# Mutating a nanobody against RelE

The starting design is a 115-residue nanobody that sits against a helical face of RelE, the mRNA-degrading toxin of the bacterial RelBE toxin-antitoxin system. Nothing here has been assayed: the structures and all effects on binding are computed predictions.

Target sequence: MFEIRILPAAQKSLIKLSRADRRLVLAIDSAIRALAENPRPAGCKQLAGSKEPPLYRIRVGNYRIIYEVHDDVVLVSVIHVGHRKDIYRVLK

Starting nanobody: QVQLQESGGGLVQAGGSLRLSCAVSGIPASSAINYWYRQAPGKQRELVAIIFLSGATSYADSAKGRFTISRDNTKNTVYLQMDNLKPEDTAVYYCNAWTFSGQYWGQGTQVTVSS

Predicted complex (target, then binder):
């Protein structure tokens, strides 16, 4: 199973969501946890040009989870959790 | 059948420590977002700490730096370590689990901090 790390920006987003929409944060948190068993689930999309490490995006409603997969050390790093409108800042 | 049972409360002098336990049955503790709340007499129940499925944590301002929420999957138990206790921490402490199937509460454990 992959280790899951939540980087500081994504952690702040989860905390903010837990105060605003508990059902949404549960769905997002569950999707993040599931990456430990399968870092490339059905519906994931690798971001263009990302190979070292590959970056992926998964969807939960109007929210997007951006994460890195480090196959060599069996690690998923969650970089960003945010509304689809805000995804442009992460994807540059 | 999902059940939550708190334990570890009691009487402690100010400056002391307690560790609360929330034994979870019927589901893996790791399958829920787990919360600790507290309620002092005559006051509304207030959030103390959260632990997410991912392991991320959050704390109320009154608990930051003194309290630590954790989860032990082997014992299927959620903990609240409370250090440097103050009289204003006196309350009934409740654990809570939020799952896709619903929200579940324990019956609470009394914590009394004497000066």
């Amino acid at each position: 199973m992959f280790e899951i790390r939540i980087l500081p920006a994504a952690q702040k987003s989860l905390i903010k969501l837990s105060r605003a929409d508990r059902r949404l944060v549960l769905a997002i948190d569950s999707a993040i946890r599931a990456l430990a068993e399968n870092p490339r689930p059905a519906g994931c999309k690798q971001l263009a040009g990302s190979k070292e490490p590959p970056l992926y995006r998964i969807r939960v409603g109007n929210y997007r989870i951006i994460y890195e997969v480090h196959d060599d050390v069996v690690l998923v790093s969650v970089i960003h959790v945010g509304h689809r409108k805000d995804i442009y800042r992460v994807l540059k | 059948q999902v059940q939550l049972q708190e334990s570890g409360g009691g009487l402690v002098q100010a400056g002391g420590s307690l560790r609360l336990s929330c034994a979870v049955s019927g589901i893996p503790a790791s399958s829920a977002i787990n919360y600790w709340y507290r309620q002092a007499p005559g006051k509304q129940r207030e959030l103390v700490a959260i632990i997410f499925l991912s392991g991320a944590t959050s704390y109320a301002d009154s608990a930051k730096g003194r309290f630590t929420i954790s989860r032990d999957n082997t014992k299927n138990t959620v903990y609240l370590q409370m250090d440097n206790l103050k009289p204003e921490d006196t309350a009934v402490y409740y654990c809570n689990a939020w799952t896709f199937s619903g929200q579940y509460w324990g019956q609470g454990t009394q914590v009394t901090v004497s000066s």

Numbering is sequential along each chain and follows no antibody scheme. In the binder's CDR2, F52 rests against target L14 and D29, L53 against target D29 and S30, and S58 against target I15. Binder L53 and S54 also hydrogen-bond to target D29. In CDR1, I33 covers target V25 and L26. In CDR3, W98 lies along target R22 and L26, and F100 meets target L26 and A27. Framework residue Y37 hydrogen-bonds to target R22.

Every mutation is in the binder. Each mutant is built on the running best and compared with it, beginning with this design.

## 1. L53->I and S54->E

What happens when CDR2 takes an isoleucine and a glutamate side by side?

The mutant ranks worse and is set aside. Both original residues hydrogen-bond to target D29, but the mutant cannot be placed reliably, so its contacts are unknown. Glutamate may repel that aspartate, though the pair of mutations leaves the cause open.

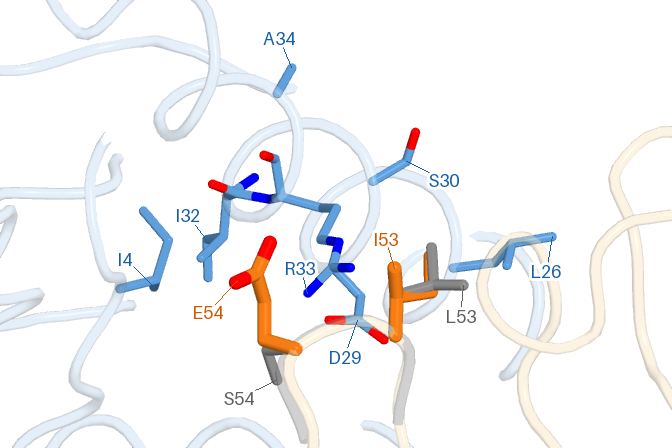
L53->I and S54->E overlaid on the earlier pose near target D29, S30 and R33, with old side chains gray, new ones orange and target residues blue. Each close-up shows one of several predicted models, with close polar atoms joined by dashes; the text counts only contacts that most of the models share.

## 2. I33->D

Can an aspartate stand in for this CDR1 isoleucine?

Binding is predicted to be weaker, so I33 stays. It lies against target V25 and L26, and no dependable pose emerges with aspartate. A charged group is probably costly to bury against two hydrocarbon side chains.

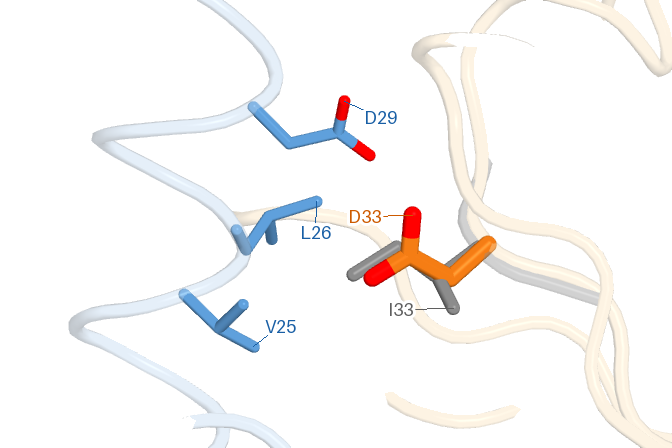
I33->D overlaid on the earlier pose beside target V25, L26 and D29.

## 3. L53->I

How does isoleucine at CDR2 position 53 fare alone?

It ranks better and becomes the running best. The backbone hydrogen bond and packing with target D29 persist, while the side chain trades target S30 for R33. Binder I33 loses touch with target V25. Branching closer to the backbone may fit this helix better, and the result points to S54->E as the liability in the first mutant.

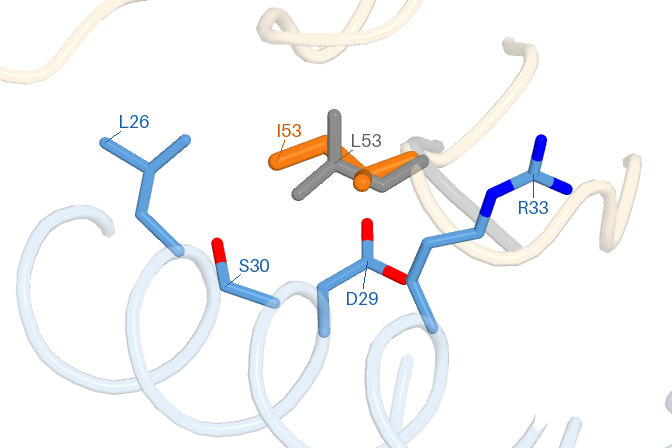
L53->I beside target D29, S30 and R33.

## 4. S54->N

What if this CDR2 serine becomes a larger, still neutral, polar residue?

The mutant ranks far worse and is dropped. S54 hydrogen-bonds to target D29 through both backbone and side chain, and nestles against target I32. With asparagine, the placement is uncertain. Since no charge is added, the size and geometry of serine appear to matter.

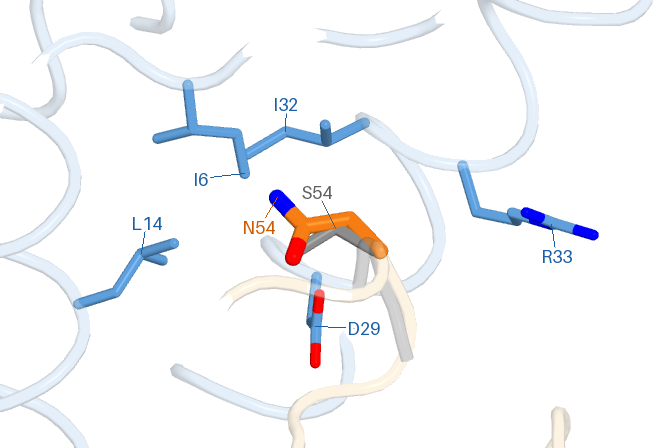
S54->N overlaid on the earlier pose near target D29, I32 and R33.

## 5. I53->K and S58->G

How does CDR2 respond to gaining a lysine and a glycine?

Predicted binding is far weaker, and neither mutation is kept. In the running best, I53 touches target D29 and R33, and S58 touches target I15; the mutant has no trustworthy pose. Lysine could repel target R33, while glycine removes a side chain and adds flexibility. Either or both could be responsible.

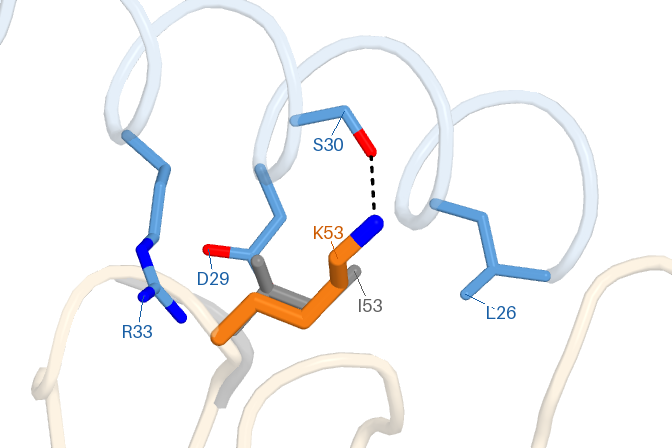
I53->K beside target D29, S30 and R33.

## 6. I53->R

What does a positive charge at position 53 do by itself?

This mutant ranks far worse, so I53 remains. Arginine might seem a partner for target D29, but no reliable arrangement emerges. Isoleucine also lies against the positively charged target R33, so the site seems to suit a compact hydrocarbon better than a long cation.

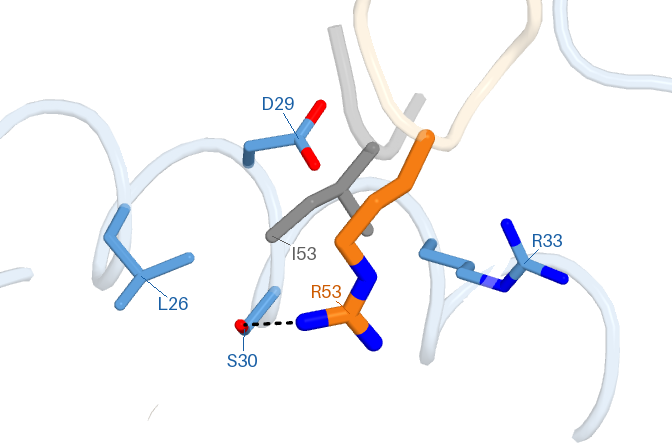
I53->R beside target D29, S30 and R33.

## 7. S58->R

How does arginine fare farther along CDR2?

It is predicted to bind far more weakly and is discarded. S58 sits against target I15, whereas the arginine's contacts cannot be established. A bulky, charged group is plausibly hard to accommodate next to that nonpolar side chain.

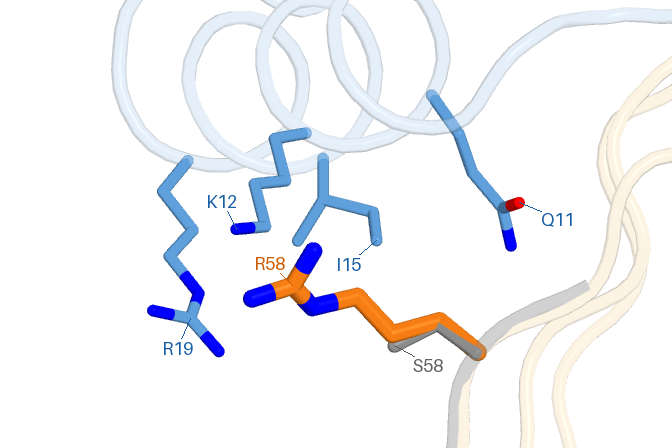
S58->R overlaid on the earlier pose near target K12, I15 and R19.

## 8. F52->Y and S58->T

What follows from adding a hydroxyl and a methyl group to CDR2?

The pair ranks far worse and is not retained. F52 is surrounded by target L14, I15, S18 and D29, and S58 also meets target I15. The mutant's pose is unresolved. This patch may have little room for extra atoms, but the two effects cannot be separated.

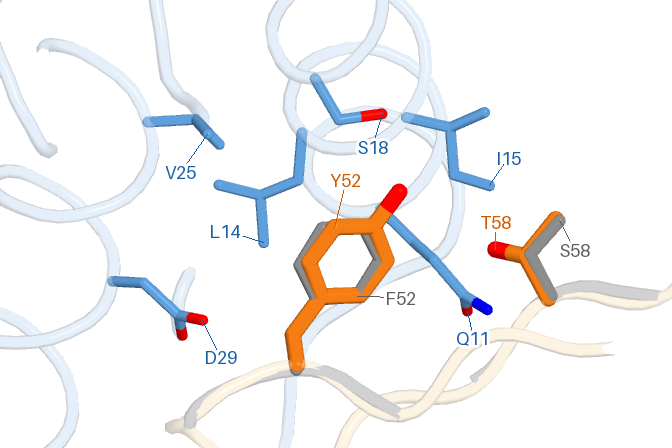
F52->Y and S58->T overlaid on the earlier pose near target L14, I15, S18 and D29.

## 9. Y35->W and S54->L

What do larger, more hydrophobic residues do in CDR1 and CDR2?

Predicted binding is far weaker, leaving the running best unchanged. Y35 only grazes target R22, while S54 bonds to target D29. No convincing pose shows the replacements' contacts. Leucine lacks serine's hydroxyl, which fits the other results at position 54, though tryptophan may contribute too.

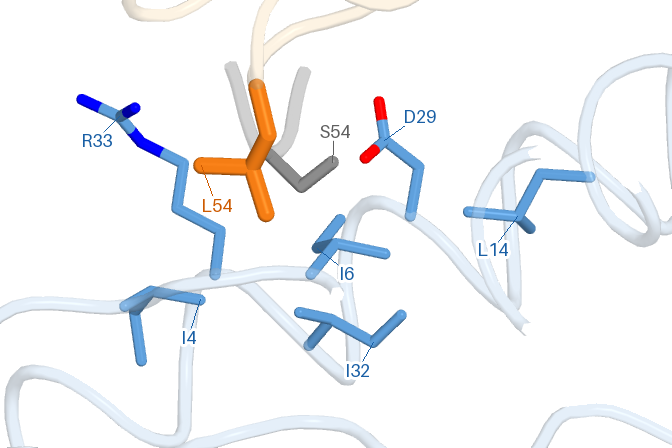
S54->L near target I6, D29, I32 and R33.

## 10. F52->Y and S58->G

What if tyrosine at position 52 is paired with glycine?

The mutant ranks worse, and both original residues stay. They share target I15, and their replacements cannot be placed with confidence. The setback is smaller than with threonine at position 58, perhaps through less crowding, but tyrosine's own effect remains unknown.

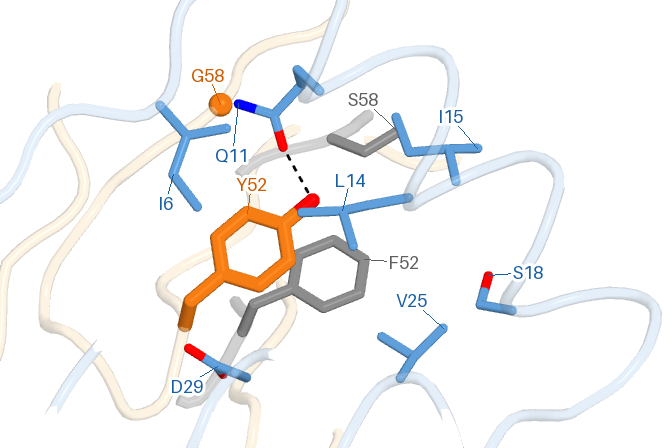
F52->Y and S58->G near target L14, I15, S18 and D29.

## 11. W98->E and T99->A

How does CDR3 fare with an acid replacing its tryptophan and an alanine next door?

It is predicted to bind more tightly, and both mutations enter the running best. W98 lies against target R22 and L26; E98 gives up the leucine but keeps the arginine and forms a salt bridge with it. Position 99 brushes target L26 before and after, and now also target R23.

Elsewhere, binder I33 regains target V25, while binder Y35 packs against target R22 and binder Y37 hydrogen-bonds to it. Charge pairing is a likely explanation, although neither mutation is tested alone.

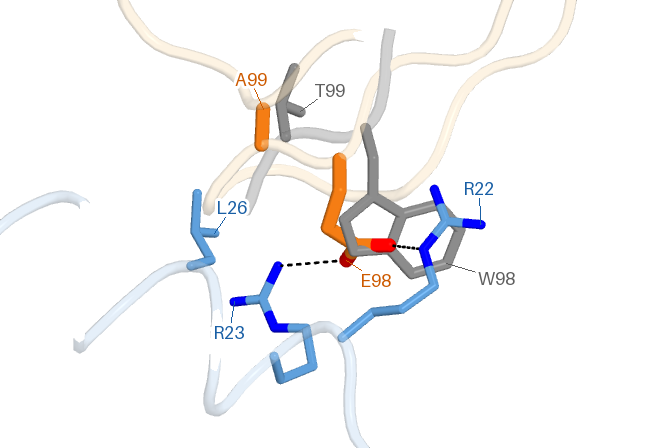
W98->E and T99->A beside target R22, R23 and L26.

## 12. S101->N

Does it matter if this CDR3 serine becomes asparagine?

The mutant ranks worse, so serine stays. Neither residue makes lasting contact with RelE, but neighboring binder F100 loses its contact with target A27. The effect may be indirect, through the shape of the loop.

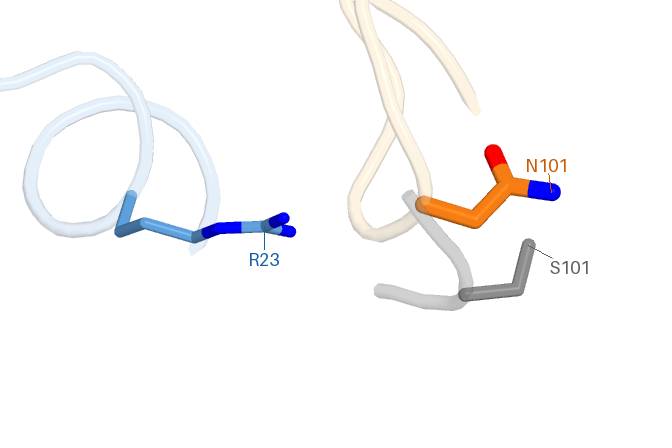
S101->N with target R23.

## 13. A99->S

What does a hydroxyl do at CDR3 position 99?

The ranking is about the same, and alanine is retained. Serine forms a backbone hydrogen bond to target R23, which alanine only brushes at this stage. Meanwhile binder Y37 loses its bond to target R22, so gain and loss may cancel.

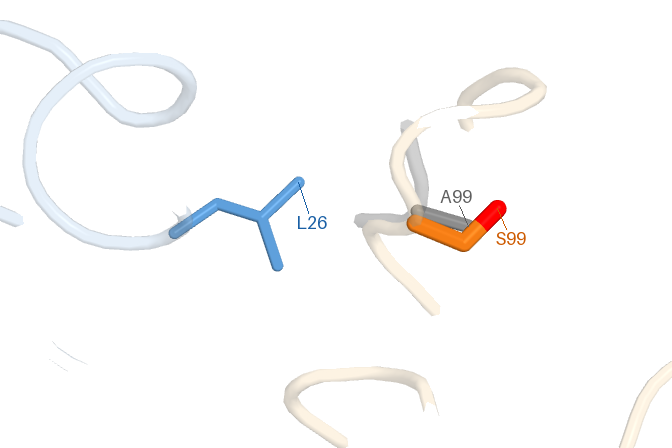
A99->S with target L26.

## 14. T57->L

How does leucine compare with threonine at CDR2 position 57?

It ranks far better and becomes the running best. A glancing contact with target Q11 becomes a backbone hydrogen bond. Leucine's side chain cannot make that bond, so it may act by favoring a different local conformation. The contacts alone hardly explain so large a gain.

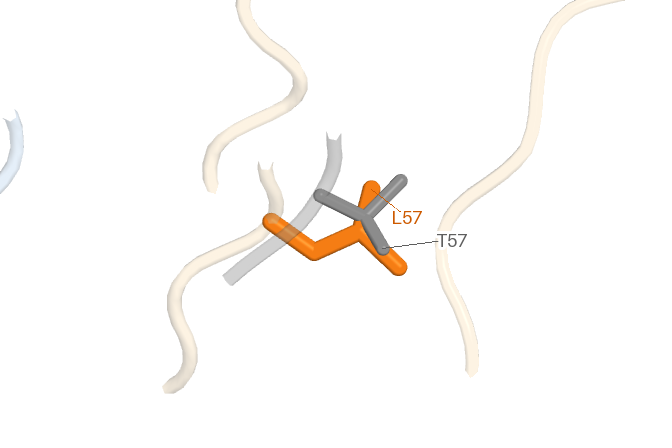
T57->L, with no target residue close enough to be drawn.

## 15. N96->D

What happens when an amide at the base of CDR3 becomes an acid?

Predicted binding is essentially unchanged, and N96 stays. Its hydrogen bond to target R22 becomes a salt bridge. Binder E98 already pairs with that arginine, so a second charge may only just repay the cost of shedding its water.

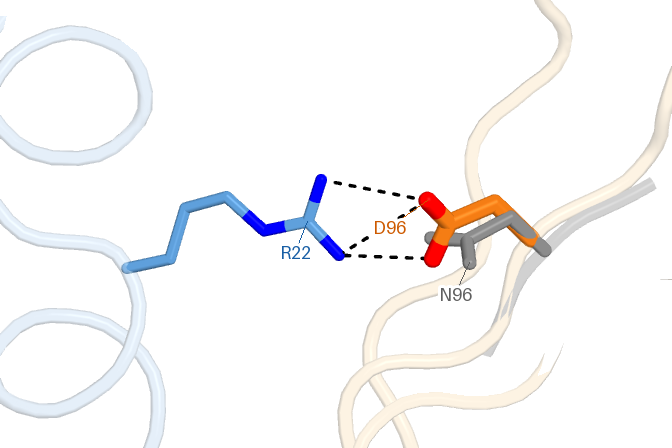
N96->D beside target R22.

## 16. F100->V

Can valine take the place of this CDR3 phenylalanine?

The two rank about equally, and the running best keeps F100. Valine preserves the backbone hydrogen bond to target R23 but loses the ring's contacts with target L26, A27 and S30. Binder E98 picks up target L26, which may compensate. The ring itself appears dispensable.

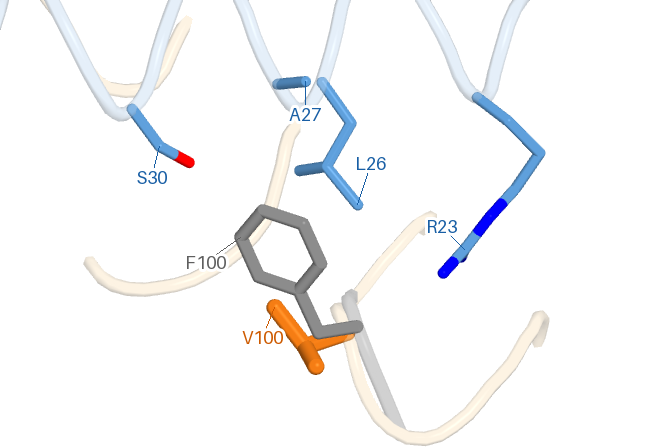
F100->V near target R23, L26, A27 and S30.

## 17. A56->L

What comes of enlarging this CDR2 alanine to leucine?

The mutant is predicted to bind more tightly and takes over as the running best. Alanine touches only target Q11, while leucine also reaches target L14, probably burying more nonpolar surface. Binder S54 loses contact with target I32, and binder L57 loses its backbone bond to target Q11, suggesting that this bond is not essential.

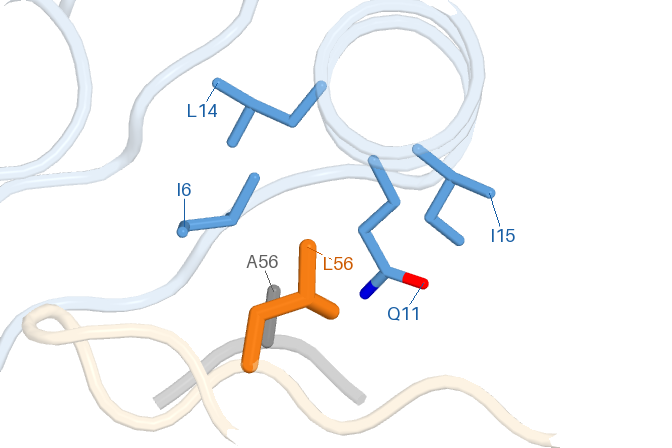
A56->L near target Q11, L14 and I15.

## 18. S31->R

What does arginine do at CDR1 position 31?

The ranking stays about level, and S31 is kept. Both residues merely skim target L26. The position probably lies at the rim of the interface, where a long, charged side chain can remain in water.

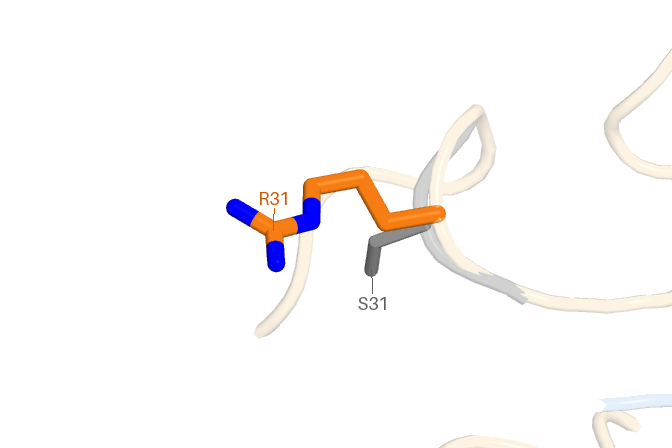
S31->R, with no target residue close enough to be drawn.

## The overall best and what RelE wants

The overall best is mutant 17, carrying L53->I, A56->L, T57->L, W98->E and T99->A. It ranks far better than the start, and its interface is predicted with confidence.

Final nanobody: QVQLQESGGGLVQAGGSLRLSCAVSGIPASSAINYWYRQAPGKQRELVAIIFISGLLSYADSAKGRFTISRDNTKNTVYLQMDNLKPEDTAVYYCNAEAFSGQYWGQGTQVTVSS

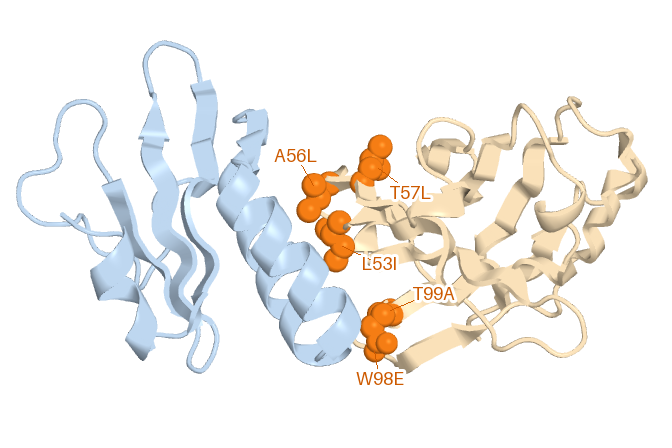
The final complex, with the target pale blue, the binder pale orange and side chains that differ from the start as orange spheres.

The predictions favor a closely fitted, largely nonpolar CDR2, with hydrogen bonds to target D29 from the backbone of I53 and from a small serine at 54. Binder F52 and L56 cover target L14, a small S58 meets target I15, and a hydrophobic I33 in CDR1 covers target V25 and L26. Leucine is strongly favored at binder position 57, for reasons the contacts leave unclear.

Around target R22 and R23, the predictions favor polar partners and one acid. Binder E98 forms salt bridges with both arginines. Binder Y37, N96 and Q103 hydrogen-bond to target R22, with Y35 packed against it, and the backbones of binder A99 and F100 bond to target R23. A second acid at 96 brings no clear gain, and position 100 tolerates valine.

The changes to avoid in the binder are an acid at 33, a positive charge at 53 or 58, larger residues at 54, and asparagine at 101. Tyrosine at 52 is also suspect, though it is tested only alongside other mutations.